Single-residue changes in a minibinder against a Glycomyces peroxiredoxin

The starting design was a 63-residue minibinder that laid two helices against a largely loop-built surface of its target, a thioredoxin-dependent peroxiredoxin from Glycomyces.

Target sequence: MDTGDTAPAFTLADETGTPRSLDELLESGPVVLFFYPQAMTPGCTAEACHFRDLAADFQAAGATPVGISTDTVDRQAAFAAKHSFGYPLLSDPEGKIAEAFDVRRKLGIVGTKRKTFVIGEGRTVLGAFKSELNMNAHADKALELLKSR

Starting design: GGEDFYDMSDEEYERSLERQMRILERIYRRYVRQGGSEEELEDLREQYLAVEFEYRAHVRENQ

Structure prediction before any mutation:
């Protein structure tokens, strides 16, 4: 899944148990969909908190950050309650959406790659960024892309 | 139970990260012996470094 591709449609529960569809989320502008391996870990916390700390910048760009992992609704709820992210955390417990975005690992420890997609009108992927080690790069590169448009 | 499924102790989490690093090292060595592609080896190396980052961050937070 890369720039120029059409992202798959999906509906997943957010951290409140509310169903959220990608098409509905896109009605408010671009979606910055960031996949992370596991809620509550230091790396995922740093990444998700950085998205939160840039909330005003994302709002100015007309874009919505949306987190997604294989954690359950209850774990996403606990994660959100602890850090007050202010954006949806989607639960993909069977990893079907991660697989559809080609971010499931096939080599090494089974899990989800740390990858971020900026998705625009018609579910067009405007950019994709992978970094396992630079937790700030996902939000920073997404904003850089959004500002350059 | 459901009440405790988030309550892995800091020590249990730390040990799980150490185990993951050992597993990744073993897989990496296997792929080197089998002539794995540079892309495959780099992916495994990135995974190891990511787990090491989590391990070091976790140890730092609990000192």
């Amino acid at each position: 899944m890369d720039t120029g591709d059409t992202a798959p449609a999906f509906t997943l529960a957010d951290e409140t148990g509310t169903p959220r569809s990608l098409d509905e989320l896109l009605e408010s502008g671009p979606v910055v969909l960031f996949f992370y391996p596991q809620a509550m870990t230091p790396g995922c916390t740093a990444e998700a908190c950085h998205f939160r700390d840039l909330a005003a910048d994302f709002q100015a760009a007309g874009a919505t950050p949306v987190g997604i992992s294989t954690d359950t609704v209850d774990r996403q709820a606990a994660f959100a309650a602890k850090h007050s992210f202010g954006y949806p955390l989607l639960s993909d417990p069977e990893g079907k959406i991660a697989e559809a975005f080609d971010v499931r690992r096939k080599l090494g420890i089974v899990g989800t790659k740390r990858k971020t997609f900026v998705i625009g009108e018609g579910r067009t992927v405007l950019g994709a960024f992978k970094s396992e080690l630079n937790m700030n790069a996902h939000a920073d590169k997404a904003l850089e892309l959004l500002k350059s448009r | 139970g459901g009440e405790d499924f988030y309550d892995m102790s800091d020590e249990e989490y730390e040990r799980s990260l150490e185990r993951q690093m050992r597993i990744l090292e073993r897989i990496y060595r296997r792929y080197v012996r089998q002539g794995g592609s540079e892309e495959e080896l780099e992916d495994l190396r990135e995974q190891y470094l990511a787990v090491e980052f989590e391990y070091r961050a976790h140890v730092r937070e609990n000192q």

The binder's first helix leaned on target loop residues L107, G108 and I109. Its second helix met the same loop, formed salt bridges with target R105, R114 and K130, and reached target P42, G43, L133 and M135. Near the binder's N-terminus, F5 and Y6 rested against target R75. All structures and outcomes here were computed predictions, evaluated at the interface, and none was measured.

1. Against the target, the Y6->F mutant was predicted to perform on par with the starting design. Without its hydroxyl, this binder loop residue no longer stayed against target R75, which suggested that the contact contributed little. The starting sequence remained the working design.

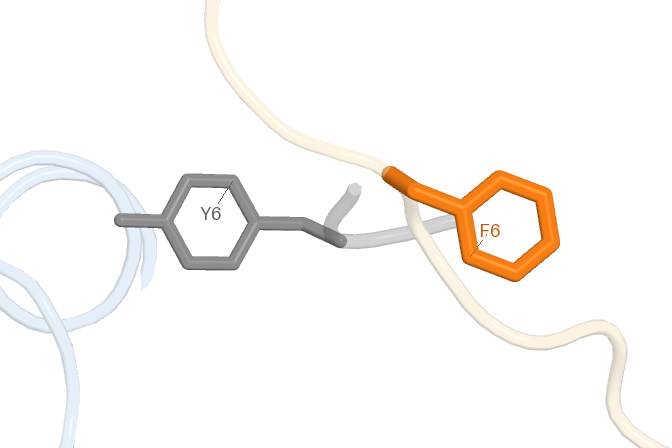
Y6->F with the old binder laid onto the new pose, old side chain gray and new orange; target residues, blue in close-ups, are here too distant to be drawn. Only one of the repeated predictions is pictured each time, with dashes for its possible hydrogen bonds; the text counts only contacts that most of the models share.

2. With A50->I included, the binder was expected to outbind the working design by a wide margin. Alanine, on the second helix, had only grazed target E132 and L133, whereas isoleucine settled against target V110 and E132. Binder E46 gained a salt bridge to target R105 and came against the like-charged E132, while binder I27 and L49 lost touch with target G108 and L133, respectively. The larger hydrophobic side chain probably filled a gap between two target loops. The change was carried forward.

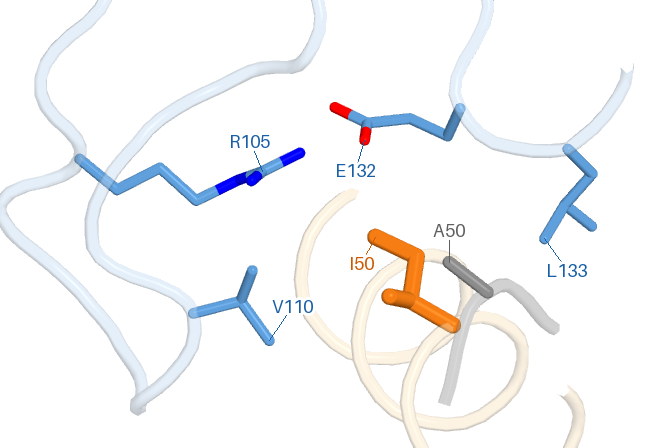
A50->I with target R105, V110, E132 and L133.

3. Introduced into the binder, Q47->F gave a predicted affinity that was severely compromised. This second-helix glutamine had nestled against target R105, G108 and V110 and hydrogen-bonded to the backbone of L107, I109 and V110. The mutant could not be placed reliably, so its contacts were unknown, but a phenyl ring cannot supply those bonds. Q47 was retained.

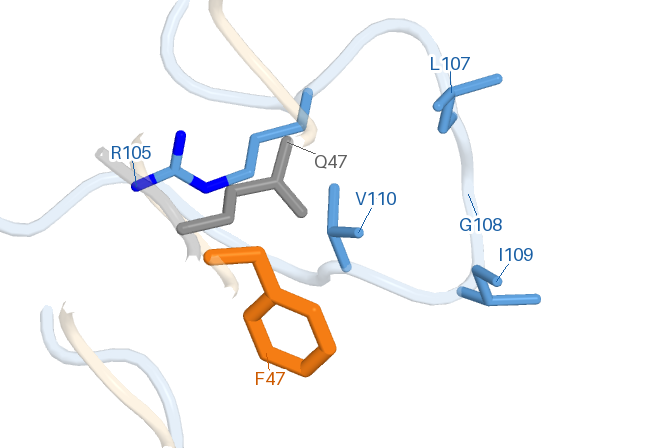
Q47->F with target R105, L107, G108, I109 and V110.

4. The I50->T mutant performed worse in the model than the working design. Threonine gave up isoleucine's fit against target V110 and E132 and merely brushed E132 and L133, as alanine had. Contacts gained between binder L49 and target L133, and binder F53 and target G43, did not compensate. Both side chains are beta-branched, so nonpolar bulk seemed to be what mattered, and I50 stayed.

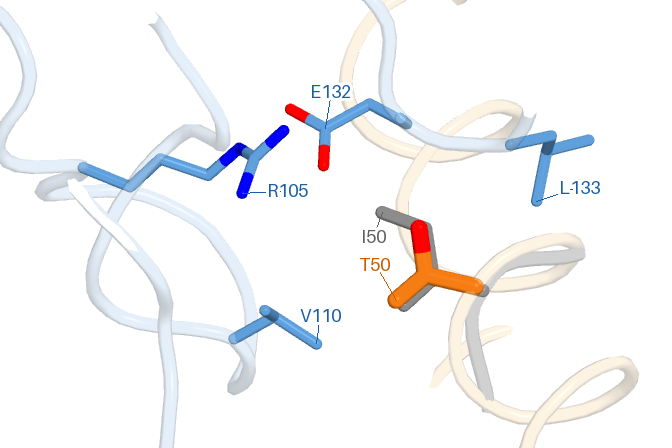
I50->T with target R105, V110, E132 and L133.

5. Carrying E54->D, the binder was predicted to outbind the working design. Shortening this second-helix side chain sacrificed a salt bridge to target R114, but preserved the hydrogen bond to the target's G43 backbone and added contact with P42. Binder Y13, L49 and F53 also came against target P42, L133 and G43, respectively. The shorter acid may have let the binder sit more snugly at the start of this target helix. D54 joined I50 in the working design.

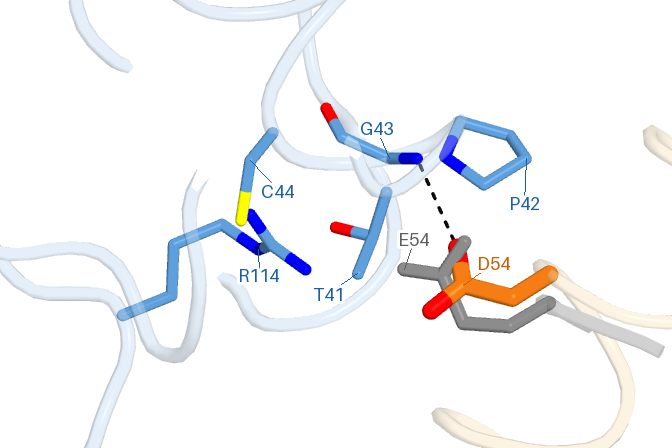
E54->D with target T41, P42, G43, C44 and R114.

6. The Q47->Y change left the computed affinity greatly reduced. Tyrosine lay against target V110 and G111 but made none of glutamine's backbone hydrogen bonds. Binder Q20 and L24 parted from target I109, while binder E39 and D43 picked up target K106, suggesting that the loop sat differently once those bonds were gone. The change was dropped.

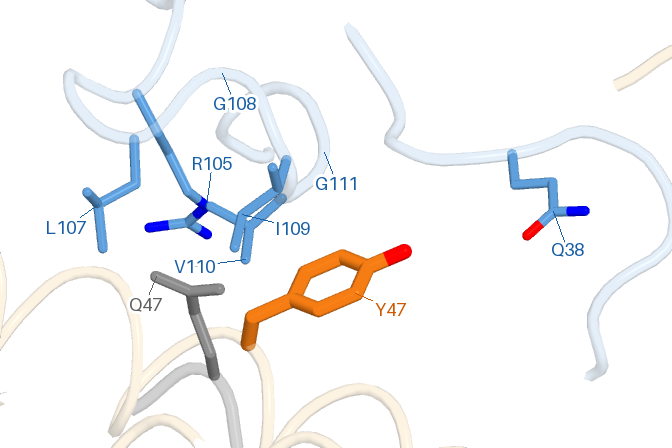
Q47->Y with target R105, L107, G108, I109, V110 and G111.

7. Against the target, the E46->H mutant was predicted to fare worse than the working design. From the second helix, glutamate had formed salt bridges with target R105 and K130 while touching E132 despite their shared charge. Histidine held no lasting contact, and added packing between binder D43 and target R105 apparently did not make up for the disengaged position. E46 was kept.

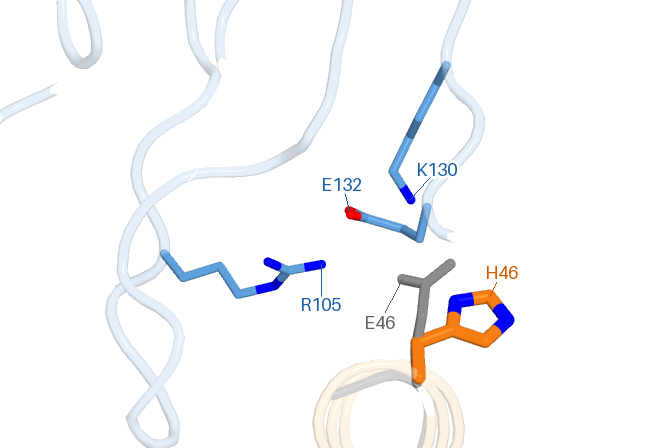
E46->H with target R105, K130 and E132.

8. With D54->W in place, the binder was expected to fall far short of the working design. Tryptophan reached target T41 and V110, abandoning aspartate's contact with P42 and its bond to the G43 backbone. Binder L49 and F53 also left target L133 and G43. The lost bond, perhaps compounded by the ring's bulk, was a likely cause, and D54 was retained.

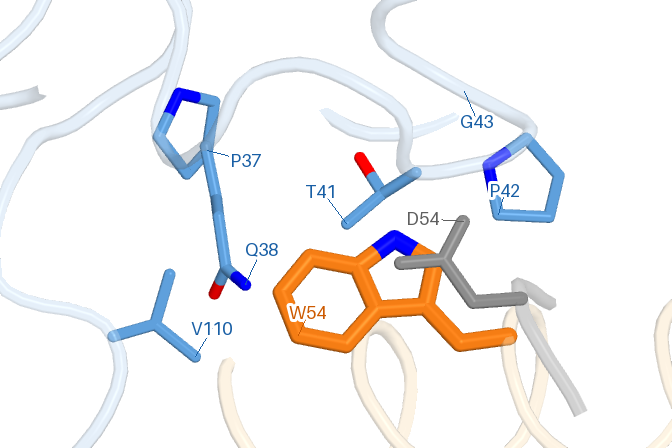
D54->W with target P37, Q38, T41, P42, G43 and V110.

9. Introducing Y6->Q conserved the predicted affinity. Like phenylalanine, glutamine failed to maintain tyrosine's contact with target R75, so neither that contact nor an aromatic ring appeared necessary in this binder loop. The working design was unchanged.

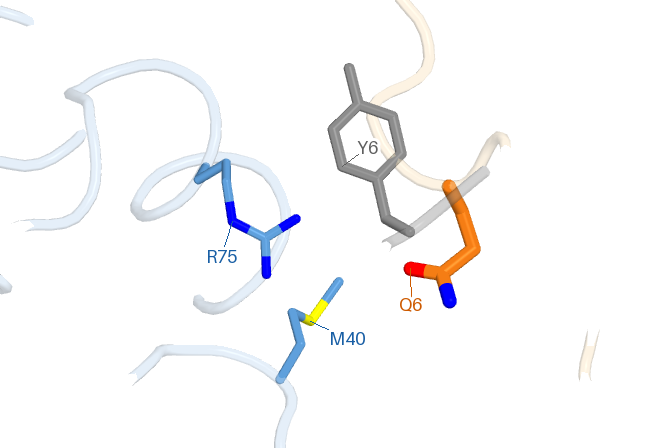
Y6->Q with target M40 and R75.

10. The Q20->R mutant was modelled as performing level with the working design. Arginine preserved this first-helix position's contact with target I109 and added a hydrogen bond to target Q38, while binder Y6 slipped off target R75. The new bond brought no evident gain, possibly because water competes well for such polar groups. Q20 stayed.

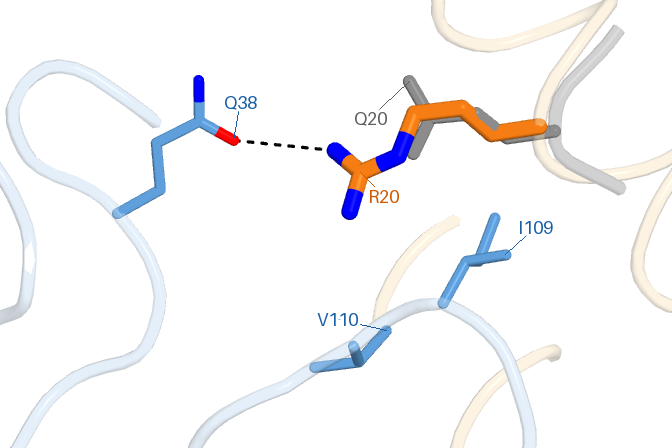
Q20->R with target Q38, I109 and V110.

11. When Q47->I was included, the binder was predicted to underperform the working design badly. Isoleucine touched only target R105 and could not hydrogen-bond to the loop backbone. As with tyrosine, binder Q20 and L24 lost target I109, and binder E39 and D43 engaged target K106. That an aliphatic residue also did so poorly pointed to the missing amide more than to ring size. The change was discarded.

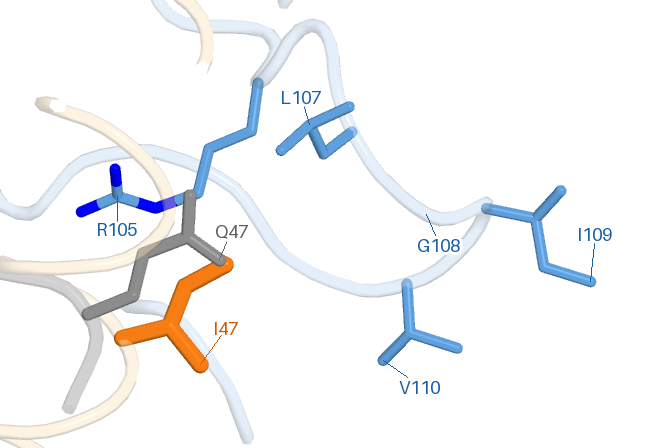
Q47->I with target R105, L107, G108, I109 and V110.

12. Placed in the binder, E46->I gave a computed affinity that was essentially unaltered. The salt bridges to target R105 and K130 disappeared, but isoleucine stayed against E132 with no charge repulsion. Binder D43 added packing with target R105, and binder Y6 lost target R75. Set beside histidine, this suggested that contact with E132 mattered more than the salt bridges, or that relieving the repulsion offset their loss. E46 remained.

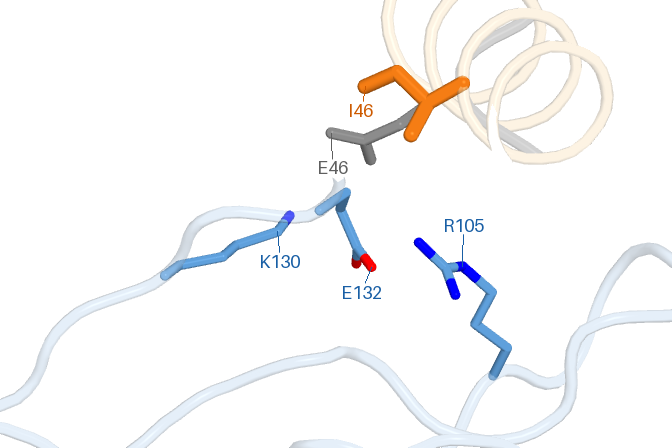
E46->I with target R105, K130 and E132.

13. Against the target, the D54->I mutant was predicted to do far worse than the working design. Isoleucine found no stable partner in place of target P42 and G43, and binder F53 and Y6 came away from target G43 and R75. A nonpolar side chain presumably could not satisfy the backbone group that aspartate had bonded. The change was not adopted.

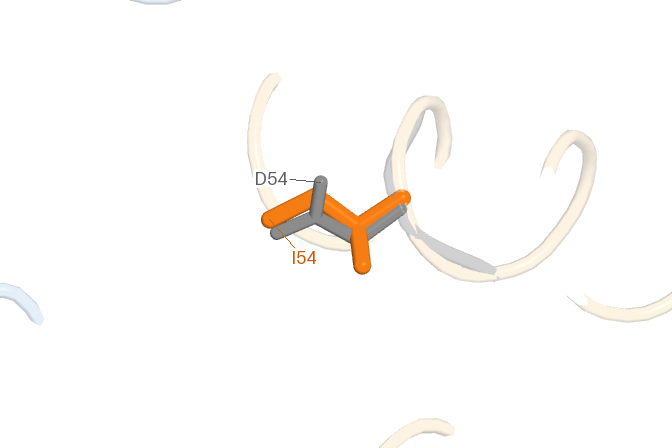
D54->I with the old binder laid onto the new pose and no target residue near enough to be drawn.

14. Bearing V51->I, the binder was expected to track the working design closely. The extra carbon turned a glancing approach to target V110 into a definite contact. This second-helix change may have added little because binder I50 and Q47 already covered that residue, and V51 was kept.

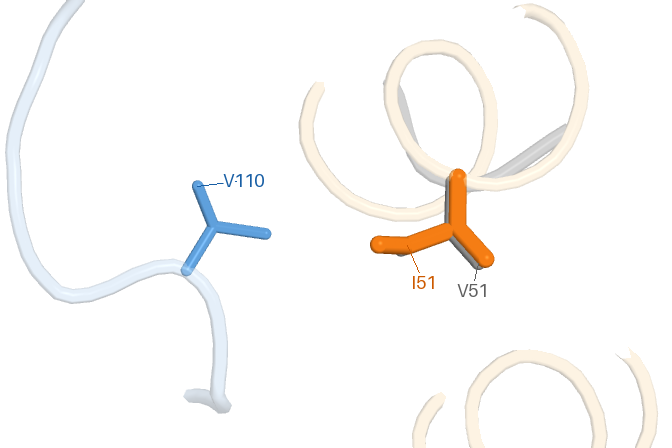
V51->I with target V110.

15. The L49->E change left the modelled affinity about the same. Glutamate lay against target L133 as leucine had, and binder Y6 gained a contact with target M40. Tolerance of a charge suggested that this second-helix position sat at the interface's solvent-exposed rim. L49 was retained.

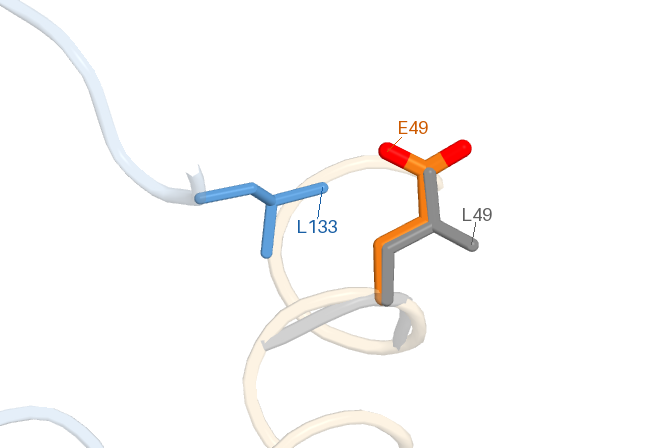
L49->E with target L133.

16. The Y13->T mutant was predicted to bind less well than the working design. Tyrosine had reached from the first helix to target P42, whereas threonine made no persistent contact. Aromatic rings pair well with proline, and losing that pairing probably accounted for the decline. Y13 stayed.

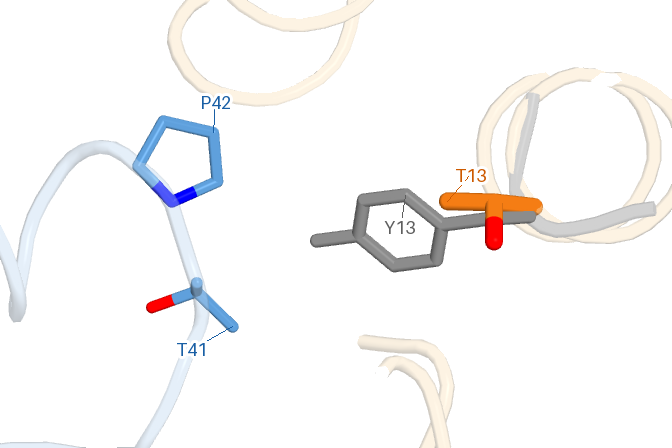
Y13->T with target T41 and P42.

17. With E40->H present, the binder was expected to roughly match the working design. Either side chain leaned on target L107 from the second helix, and binder D43 gained packing against target R105. A negative charge seemed unimportant beside this nonpolar partner. The change was not carried forward.

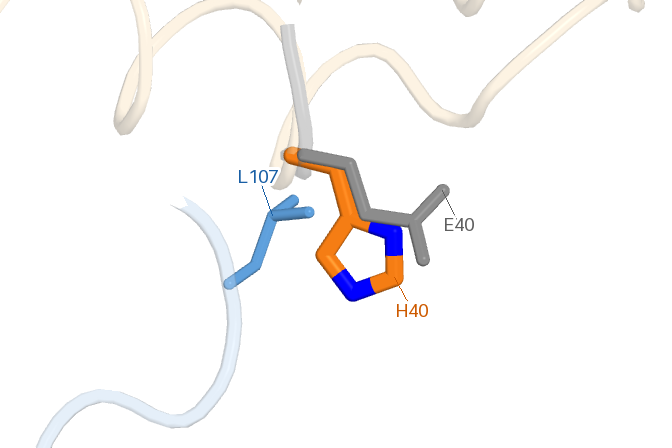
E40->H with target L107.

18. Introduced into the binder, D54->T gave a sharply lower predicted affinity. Threonine still touched target P42 but lacked the hydrogen bond to the G43 backbone, and binder Y13 and F53 lost target P42 and G43, respectively. Being small and polar was apparently insufficient, since only the carboxylates tried here had made that bond. D54 was kept.

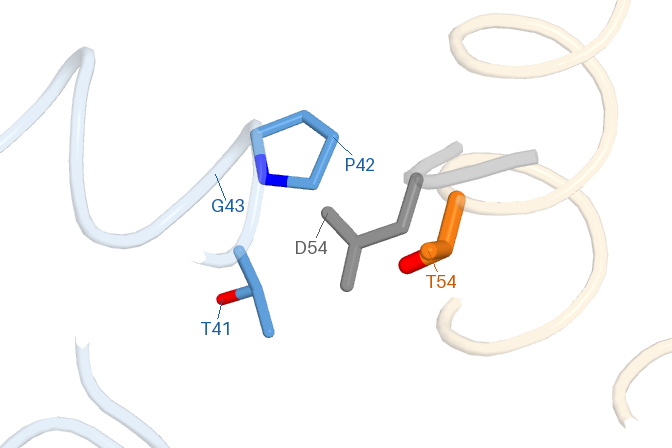
D54->T with target T41, P42 and G43.

The best design overall carried A50->I and E54->D. Its interface was modelled with confidence, and it was predicted to bind far better than the starting design.

Final design: GGEDFYDMSDEEYERSLERQMRILERIYRRYVRQGGSEEELEDLREQYLIVEFDYRAHVRENQ

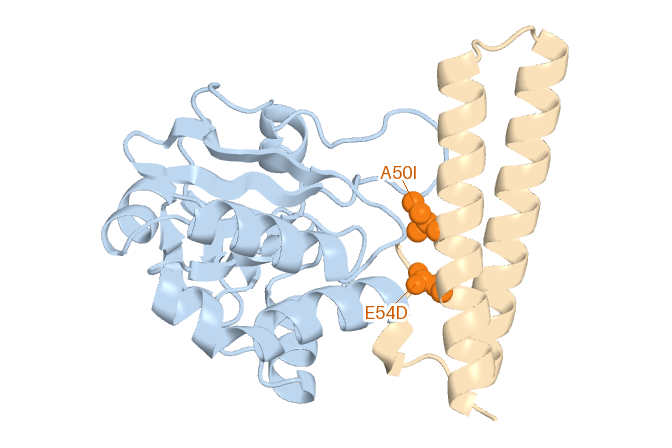
The final complex, target pale blue and binder pale orange, with the side chains from A50->I and E54->D as orange spheres.

The predictions favored a binder anchored by three second-helix positions. These were glutamine at 47, bonded to the backbone of the target's L107 to V110 loop; a bulky nonpolar residue such as isoleucine at 50, against target V110 and E132; and a carboxylate at 54, preferably aspartate, bonded to the target's G43 backbone. In support, they favored tyrosine at binder position 13 over target P42, and a residue at 46 that stayed against target E132, whether glutamate or isoleucine. Binder positions 6, 20, 40, 49 and 51 tolerated the changes tried without benefit. The choices to avoid were aromatic or aliphatic residues at 47, alanine or threonine at 50, histidine at 46, threonine at 13, and side chains at 54 that gave up the backbone hydrogen bond.